# Shaping a helical minibinder against an RNA methyltransferase domain

A phenylalanine, the only aromatic residue at the binding site, lay on a strand among aliphatic side chains, with charged residues around the rim. It belonged to the target, a bacterial RNA 2-O ribose methyltransferase substrate binding domain-containing protein.

Target sequence: MRRQREREGAVLVEGVRAVSEALDAGAAPSFAVVSPRLSGSRSGQGLLEELERRVEVVKVTDAEMEEIGATDQPQGVVMVCRQPTPELEALPSSGRLVVLDAVQDPGNVGTLIRSAVAFALDGVVCLDGTVDPWGAKVVRASAGAAFRIPIWSAGIGEALDALTAREASVLVASAEGRRPSEVMSGRDGLSALVLGNEGAGVRGEVRSIAHGTVAIPMPGAVDSLNVGVAGSILMYEWVRCGT

Starting binder, 71 residues: PDFFADGVNDDELESMSFKQLMDSFNEVSAKFGRLIAELKAAGAEAEIRELEAQHAEAFRKRALEILKFHQ

Predicted complex (target, then binder):
Amino acid sequence: MRRQREREGAVLVEGVRAVSEALDAGAAPSFAVVSPRLSGSRSGQGLLEELERRVEVVKVTDAEMEEIGATDQPQGVVMVCRQPTPELEALPSSGRLVVLDAVQDPGNVGTLIRSAVAFALDGVVCLDGTVDPWGAKVVRASAGAAFRIPIWSAGIGEALDALTAREASVLVASAEGRRPSEVMSGRDGLSALVLGNEGAGVRGEVRSIAHGTVAIPMPGAVDSLNVGVAGSILMYEWVRCGT
Amino acid sequence: PDFFADGVNDDELESMSFKQLMDSFNEVSAKFGRLIAELKAAGAEAEIRELEAQHAEAFRKRALEILKFHQ
């Protein structure tokens, strides 16, 4: 019988910045594993002191830390937390949500989560096909920001039904879309910005209920941007236009 | 006392979900805290030191096992 890595209610947080951010955000840690490498920097020493005050700390060697194979560049700390699992019924009645439609690269998802936090959005909704936002690579790419914002994972039908029930205004990021200033100025109720799969873009089911499309004008010689970059620019414009 | 004397071997650890492993770890941590409190109330300093050493080694081994199977 084969066992698989499942994060049924638990999250691995690796690295000094991500662990510090998770603690500051009020994550519910179960324990932390540390090795001497953690004390090799001032920030790591400070984190160790905080961890020892707040959680069960298990000390291992640097070799043992490397054996668990968590990252390419171990910093001597891994913290295990309970995974936040908000229900779709908790979606807000107003504010700004970013929706990730089958975004598969952990770096892109982590970047988008961190940007959503930086611009004070109200949540992230991950549609099926999107990489697990609580996977270690995504949590690390967000630098622990995943603990600072509600993150929903849901099937596309269920999520779209929930948005429709709340009368959300839905914009799709698309190359043929309109300028942000033309479509992002309203602030009433709940609004959603949908970012699509790196290759295929946003699925037809989402487009069929969308109220419009938005694009970043690109007069230069390239025809697209990385979705992490594009989404971050659009989120900035969204908040700026809605002020 | 054996903090992880629950009869779970390596094959059983592999078959447990990550949540099950975490719940087991947290339960043992609570048990350790209760035993230490009882020993402190009794003034049993040598027993406290021995229990702390056993707990530290057992927890280290179990934490490495958990992370090994769920990396």

The binder faced this phenylalanine, target F31, with its second and third helices. All structures were computed, and every binding outcome was a prediction from a modeled interface rather than a measurement. Each trial edited the best design so far, called the template, and edits were carried forward only when a variant ranked above it.

## The third helix

Trial 1 made R60L. Binder R60 had rested against target V58 and formed a salt bridge with target E64. The variant's predicted affinity for the target decreased. No reliable pose emerged, but leucine could not have kept the charge pair, which was the likely cost.

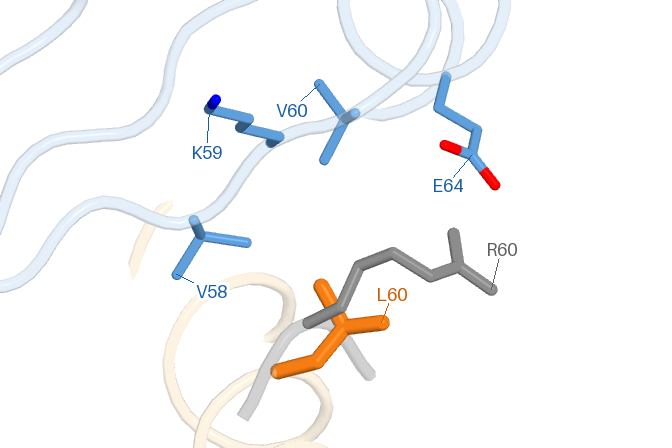
R60L is shown near target V58, K59, V60 and E64, with the old side chain gray, the new one orange and target residues blue. Here and below, any dashes link polar atoms that lie close in one sampled model; some don't hold up in repeat predictions, and the text doesn't count them.

Trial 2 replaced the same bridging arginine through R60W. The computed outcome for engagement of the target was a loss. The binder's placement was again uncertain, and a large ring seemed no substitute for a positive charge near target E64.

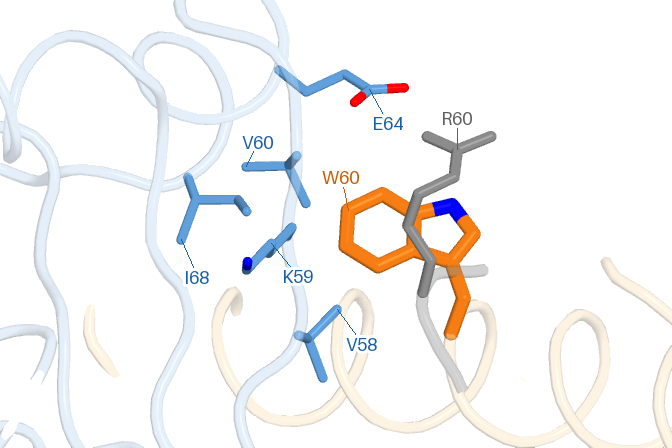
R60W is shown with target V58, V60, E64 and I68.

Trial 3 combined D11E/E14D/L67N. Binder D11 and E14, in the first helix, had no lasting contacts, whereas L67 lay against target L12, V33 and I68. There was reason to expect that these edits made binding weaker. The complex could not be modeled with confidence. Placing a polar amide in a hydrophobic patch was the most plausible cause, although L67N was not tested alone.

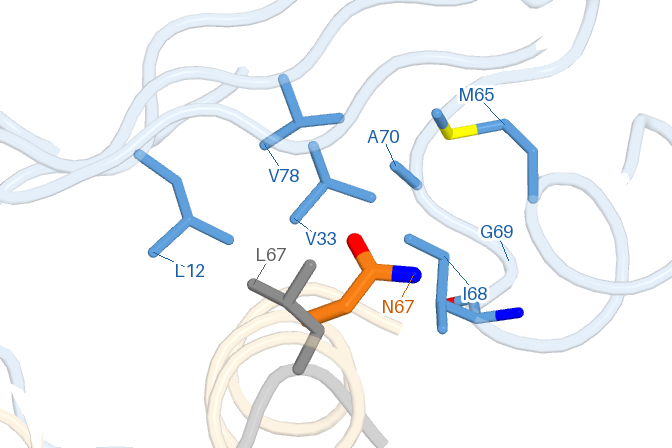
L67N is shown near target L12, V33, I68 and V78, with the variant laid onto the earlier design's pose.

## The first helix and the central face

Trial 4 made E14P, at a binder position with no steady hold on the target. By prediction, this variant might well bind far more tightly than the template, and it became the new template. Proline made no steady contact either, but the pose shifted. Binder F25 reached target V58, binder I66 met target F31, and binder L67 traded target L12 for V78, while binder R60 left target V58. Proline restricts the backbone, so it may have acted indirectly through the shape of the first helix.

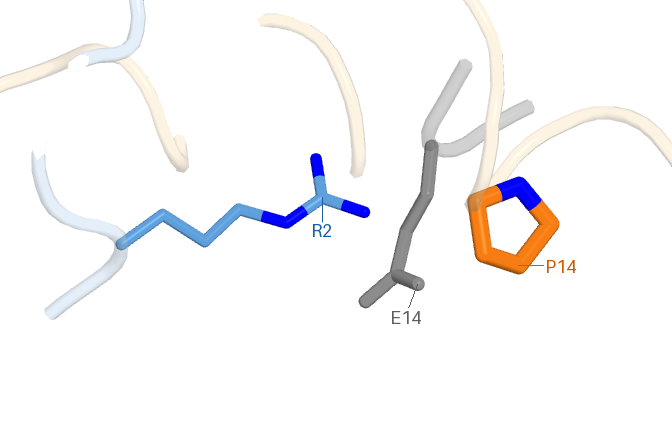
E14P is shown with target R2, with the old binder laid onto the new pose.

Trial 5 combined M22G/I66L/L67V. Binder M22 had touched target F31 and V80, binder I66 had touched target F31, and binder L67 had covered target V33, I68 and V78. Predicted binding after these edits was, tentatively, much reduced. No dependable pose was obtained. Glycine removes a side chain and tends to destabilize helices, and valine has less reach than leucine, so the hydrophobic center probably suffered, though the edits could not be judged separately.

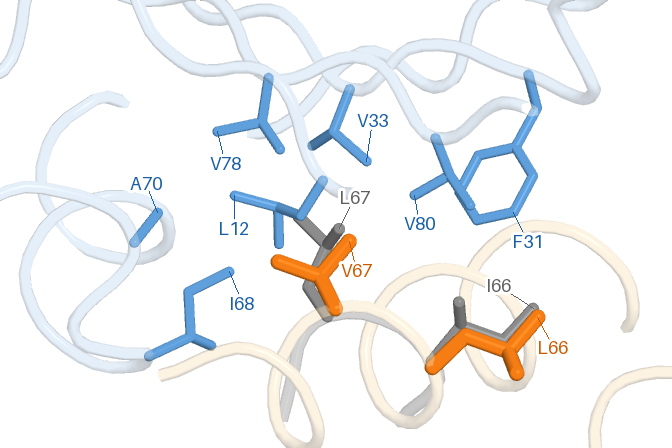
L67V and I66L are shown among target F31, V33, I68, V78 and V80.

Trial 6 made K19T/F69Q/Q71Y. Binder K19 and Q71 had only grazed target E8 and M1, respectively, while binder F69 leaned on target E6. The model expected binding to fall sharply. Binder T19 and Q69 held no partners, but Y71 settled against target L12, E14, I68 and A70 and hydrogen-bonded to that glutamate. Although binder R60, A63 and L67 gained packing, binder H70 lost its hydrogen bond to target E14, and binder F18 left target R7 and L12. The tyrosine may have displaced more useful interactions than it supplied.

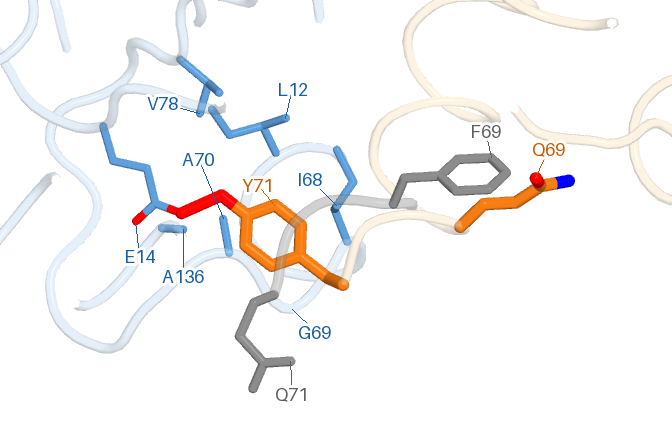
Q71Y and F69Q are shown with target L12, E14, I68 and A70.

Trial 7 made F25D in the second helix, where the binder's ring had lain against target F31 and V58. The variant's predicted affinity decreased greatly, and its position on the target was unresolved. This single edit suggested that the central patch needed nonpolar cover, since aspartate is short and costly to remove from water.

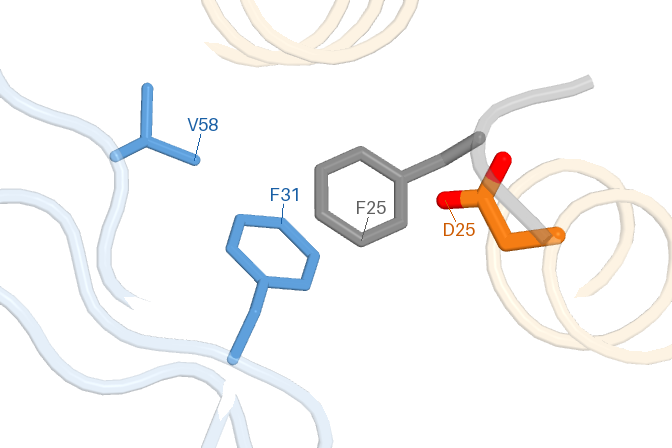
F25D is shown beside target F31 and V58.

Trial 8 combined F18D/A63Y/F69Y. Binder F18 had contacted target R7, A10 and L12, binder A63 had faced target V58, and binder F69 had met target E6. The computed outcome for engagement was a large loss. With no trustworthy pose, the cause remained open: aspartate may have been a poor partner for a largely nonpolar surface, or tyrosine may have crowded the space that alanine had fitted.

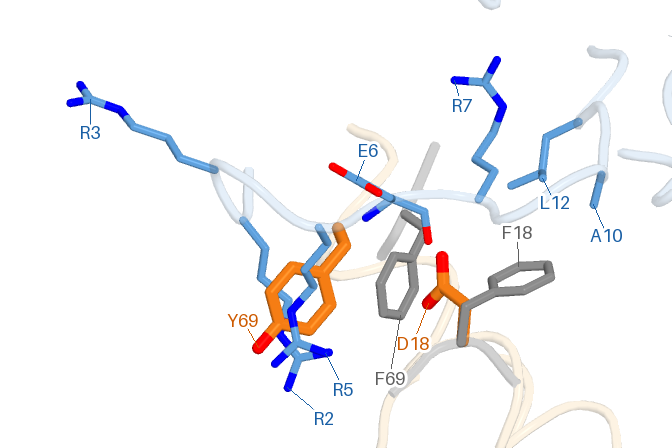
F18D and F69Y are shown near target R5, E6, R7, A10 and L12, with the variant laid onto the earlier design's pose.

Trial 9 made P14Q, replacing the binder proline that had no stable target contact. There was reason to expect that this made binding much weaker. Glutamine also found no partner, yet the pose moved. Binder F18 lost target R7 and binder H70 lost target E14, while binder R60 regained target V58. Position 14 again appeared to influence the binder's seating from a distance.

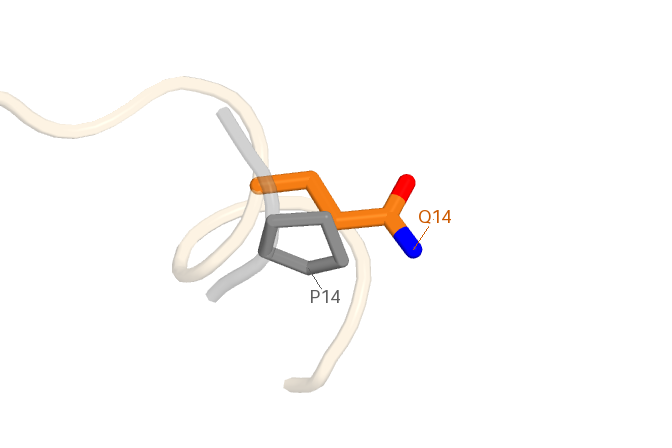
P14Q is shown with the old binder laid onto the new pose and no target residue close enough to draw.

## The binder's C-terminal end

Trial 10 made K68D, where the binder lysine had merely brushed target I68. Taken alone, the variant might well bind far less tightly than the template, according to the model. It gave no convincing pose, and so light a contact did not explain the result. Reversing the charge may have disturbed local electrostatics, and aspartate is also unfavorable near a helix's C-terminus.

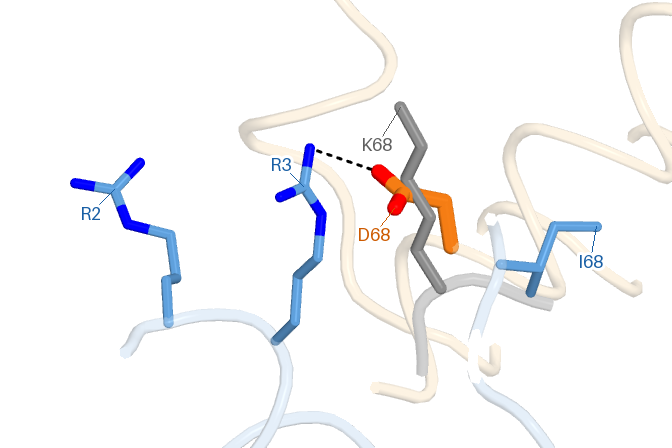
K68D is shown with target R2, R3 and I68.

Trial 11 combined K19Y/L64V/H70Y. Binder K19 had skimmed target E8, and binder L64 had nestled against target V60, E64 and I68. Binder H70 had touched target L12, E14, G69, A70 and A136, with a hydrogen bond to the glutamate. Modeled binding after these edits was tentatively reduced. Binder Y19 lay against target E8 and hydrogen-bonded to its backbone, and binder Y70 turned toward target R7, V11 and L12. However, binder V64 scarcely reached the leucine's former partners, and binder F18 and M22 lost target L12 and V80, respectively. Thinner packing may have outweighed the additions.

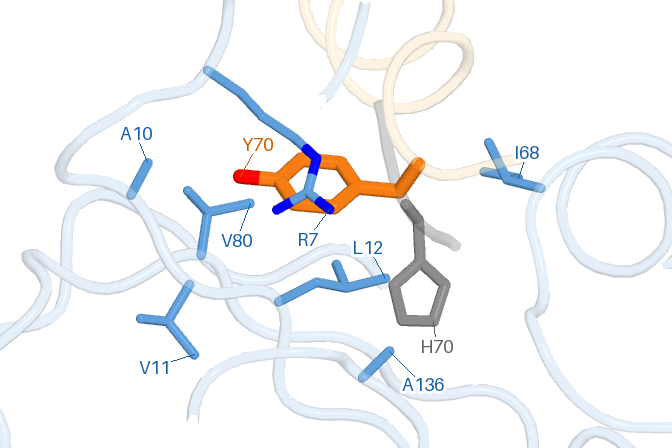
H70Y is shown among target R7, A10, V11, L12 and V80.

Trial 12 made D6E/P14E/H70F. Of the old binder residues, only H70 had steady contacts, around target L12 and E14. The model expected binding to rise, and the variant became the template. Binder E6 and E14 made no lasting contact, while F70 fitted against target R7, A10, V11, L12 and V80. Binder S29 gained a hydrogen bond to target E56, although binder F18 and M22 again gave up target L12 and V80. A nonpolar ring on this mostly hydrophobic surface was the likeliest benefit, but no variant isolated it. Proline at binder position 14 was evidently dispensable in this combination.

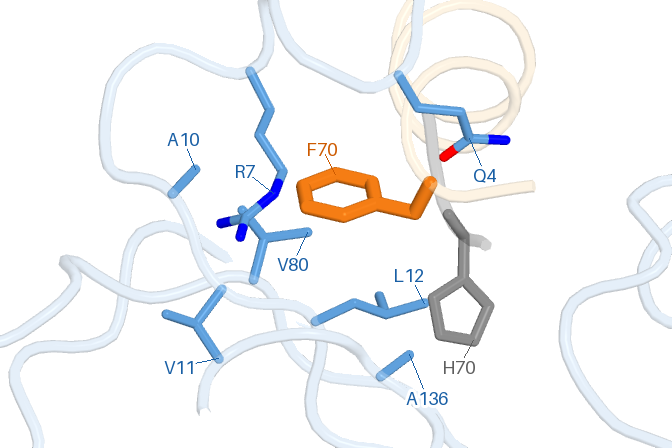
H70F is shown with target R7, A10, V11, L12 and V80.

## The charged rim

Trial 13 made R60M, removing the binder arginine that lay against target E64 and paired with its charge. The variant's predicted affinity decreased. Methionine made only glancing contact with target V58, K59, V60 and E64. Like leucine and tryptophan before it, it lacked a positive charge, which supported an electrostatic role for this position.

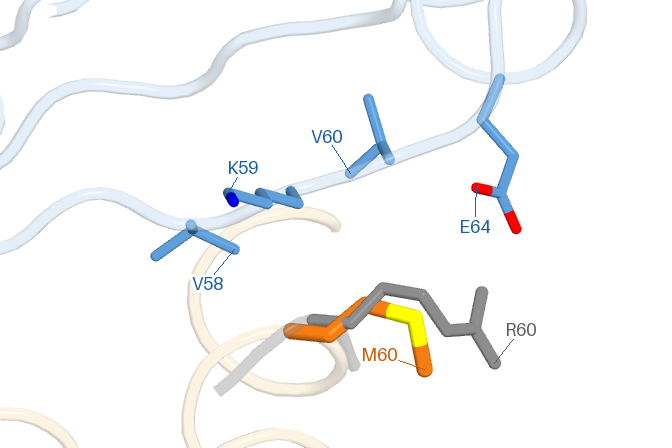
R60M is shown near target V58, K59, V60 and E64.

Trial 14 made F59Q, where the binder's ring had rested on target E56 and V58. The predicted outcome for engagement was an improvement, and the edit joined the template. Glutamine kept the contact with target V58 and hydrogen-bonded to target E56. Binder H55 also bonded to that glutamate, and binder Q71 reached target G69. An amide probably suited this acidic edge because it could donate a hydrogen bond where phenylalanine could not.

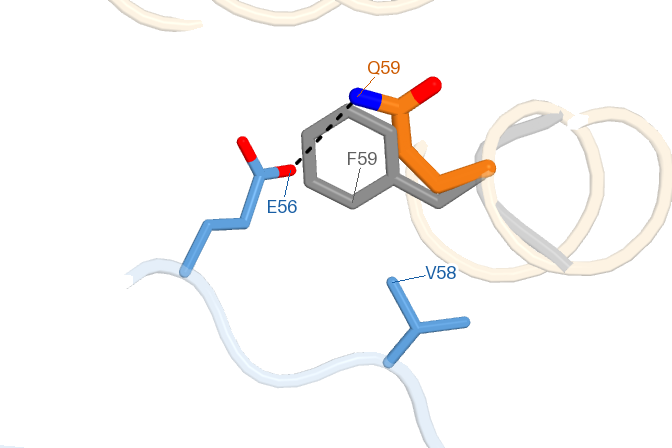
F59Q is shown beside target E56 and V58.

Trial 15 made S29R, replacing a second-helix serine that hydrogen-bonded to target E56. There was reason to expect binding to be neither stronger nor weaker, so serine stayed. Arginine formed a salt bridge with target E56 and a hydrogen bond to the backbone of target S30. Binder Q71 exchanged its contact with target G69 for a bond to the backbone of target E67. The cost of ordering and desolvating a long side chain may have canceled the gains.

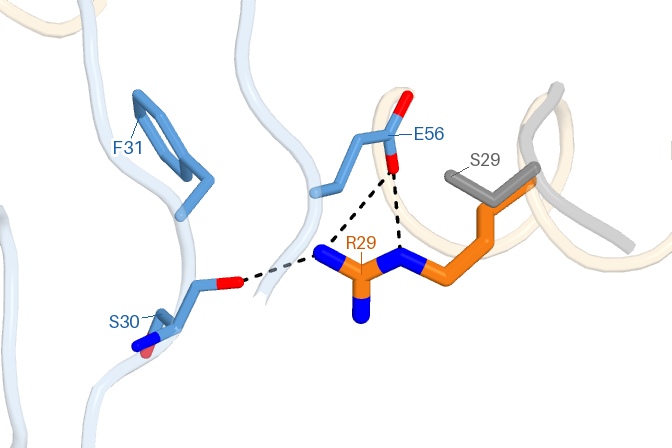
S29R is shown with target S30, F31 and E56.

Trial 16 made L64R, at the binder leucine that covered target V60, E64 and I68. By prediction, this variant might well bind about as tightly as the template, which was retained. The new arginine only brushed target E64. Binder R60 lost its salt bridge but met target V60 and bonded to the backbone of target K59. Binder Q59 and Q71 lost some packing, and Q71 bonded to the backbone of target E67. The rearrangement apparently compensated, suggesting that binder R60 could be useful without its bridge.

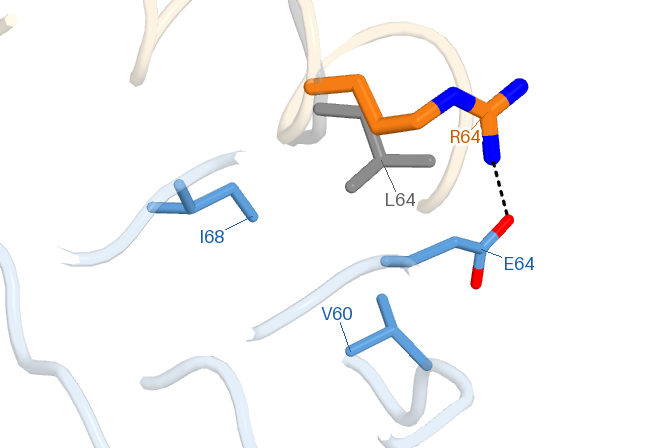
L64R is shown near target V60, E64 and I68.

Trial 17 combined H55N/L64N/F70S. Binder H55 had bonded to target E56, binder L64 had covered target V60, E64 and I68, and binder F70 had occupied the patch around target V11, L12 and V80. Computed binding after these edits was tentatively reduced. Binder N55 hardly reached target E56, while binder N64 hydrogen-bonded to target E64. Binder S70 kept only target L12 from the ring's partners and bonded to the backbone of target I68. The new polar bonds and shifts elsewhere probably failed to repay the lost hydrophobic burial, though no single edit could be blamed.

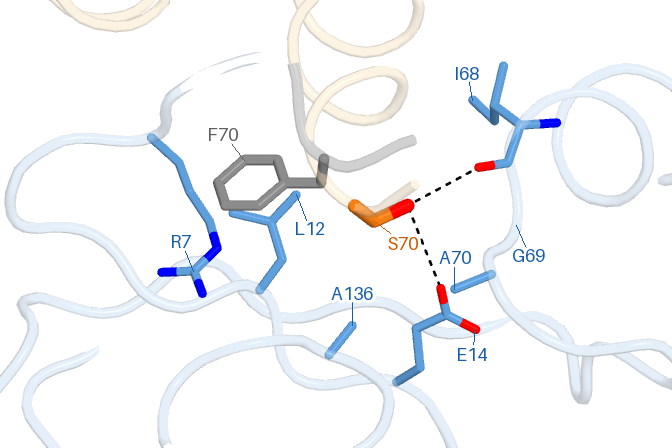
F70S is shown with target R7, L12, E14 and I68.

Trial 18 made F69H, where the binder's ring had leaned on target R5. The model expected binding to hold, and the template was unchanged. Histidine preserved that contact and added a hydrogen bond to the backbone of target E6, while binder Q71 swapped target G69 for the backbone of target E67. Either ring seemed adequate, perhaps because a hydrogen bond at the rim competes with water.

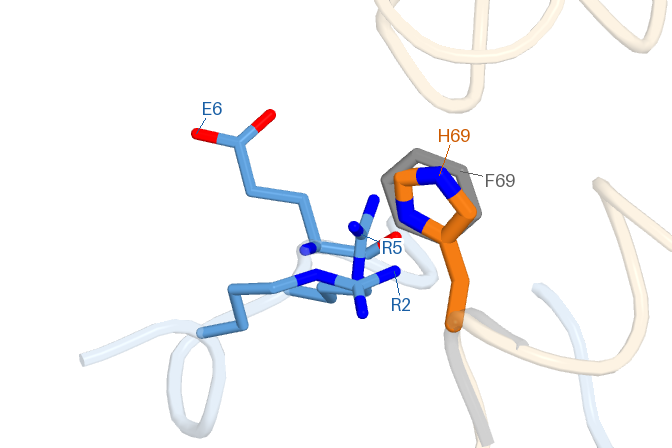
F69H is shown beside target R2, R5 and E6.

## The whole interface

The best design was the template from trial 14. It differed from the start by D6E/F59Q/H70F, position 14 having returned to glutamate, and was predicted to bind far better.

Final sequence: PDFFAEGVNDDELESMSFKQLMDSFNEVSAKFGRLIAELKAAGAEAEIRELEAQHAEAQRKRALEILKFFQ

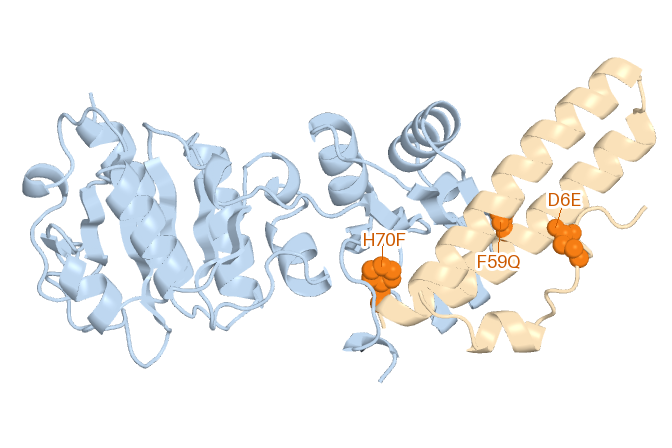
The final complex is shown with the target pale blue, the binder pale orange and the side chains that differ from the start as orange spheres.

The predictions favored a hydrophobic center, with binder M22, F25, I66, L67 and a small A63 covering the surface around target F31, V33 and V58. Beside it, they favored nonpolar rings at binder positions 18 and 70, near target R7 and A10. The evidence was most direct for F25, since the other positions were changed only in combinations.

At the rim, the predictions favored hydrogen-bond donors facing target E56, notably binder Q59 alongside S29 and H55, and arginine at binder position 60 near target E64. Binder positions 29 and 64 tolerated arginine, and position 69 tolerated histidine. The changes to avoid were aspartate at binder positions 25 or 68, hydrophobic replacements for R60 and, less certainly, smaller or polar side chains on the hydrophobic face. Binder position 14 called for care, because edits there could shift the modeled pose without any steady contact with the target.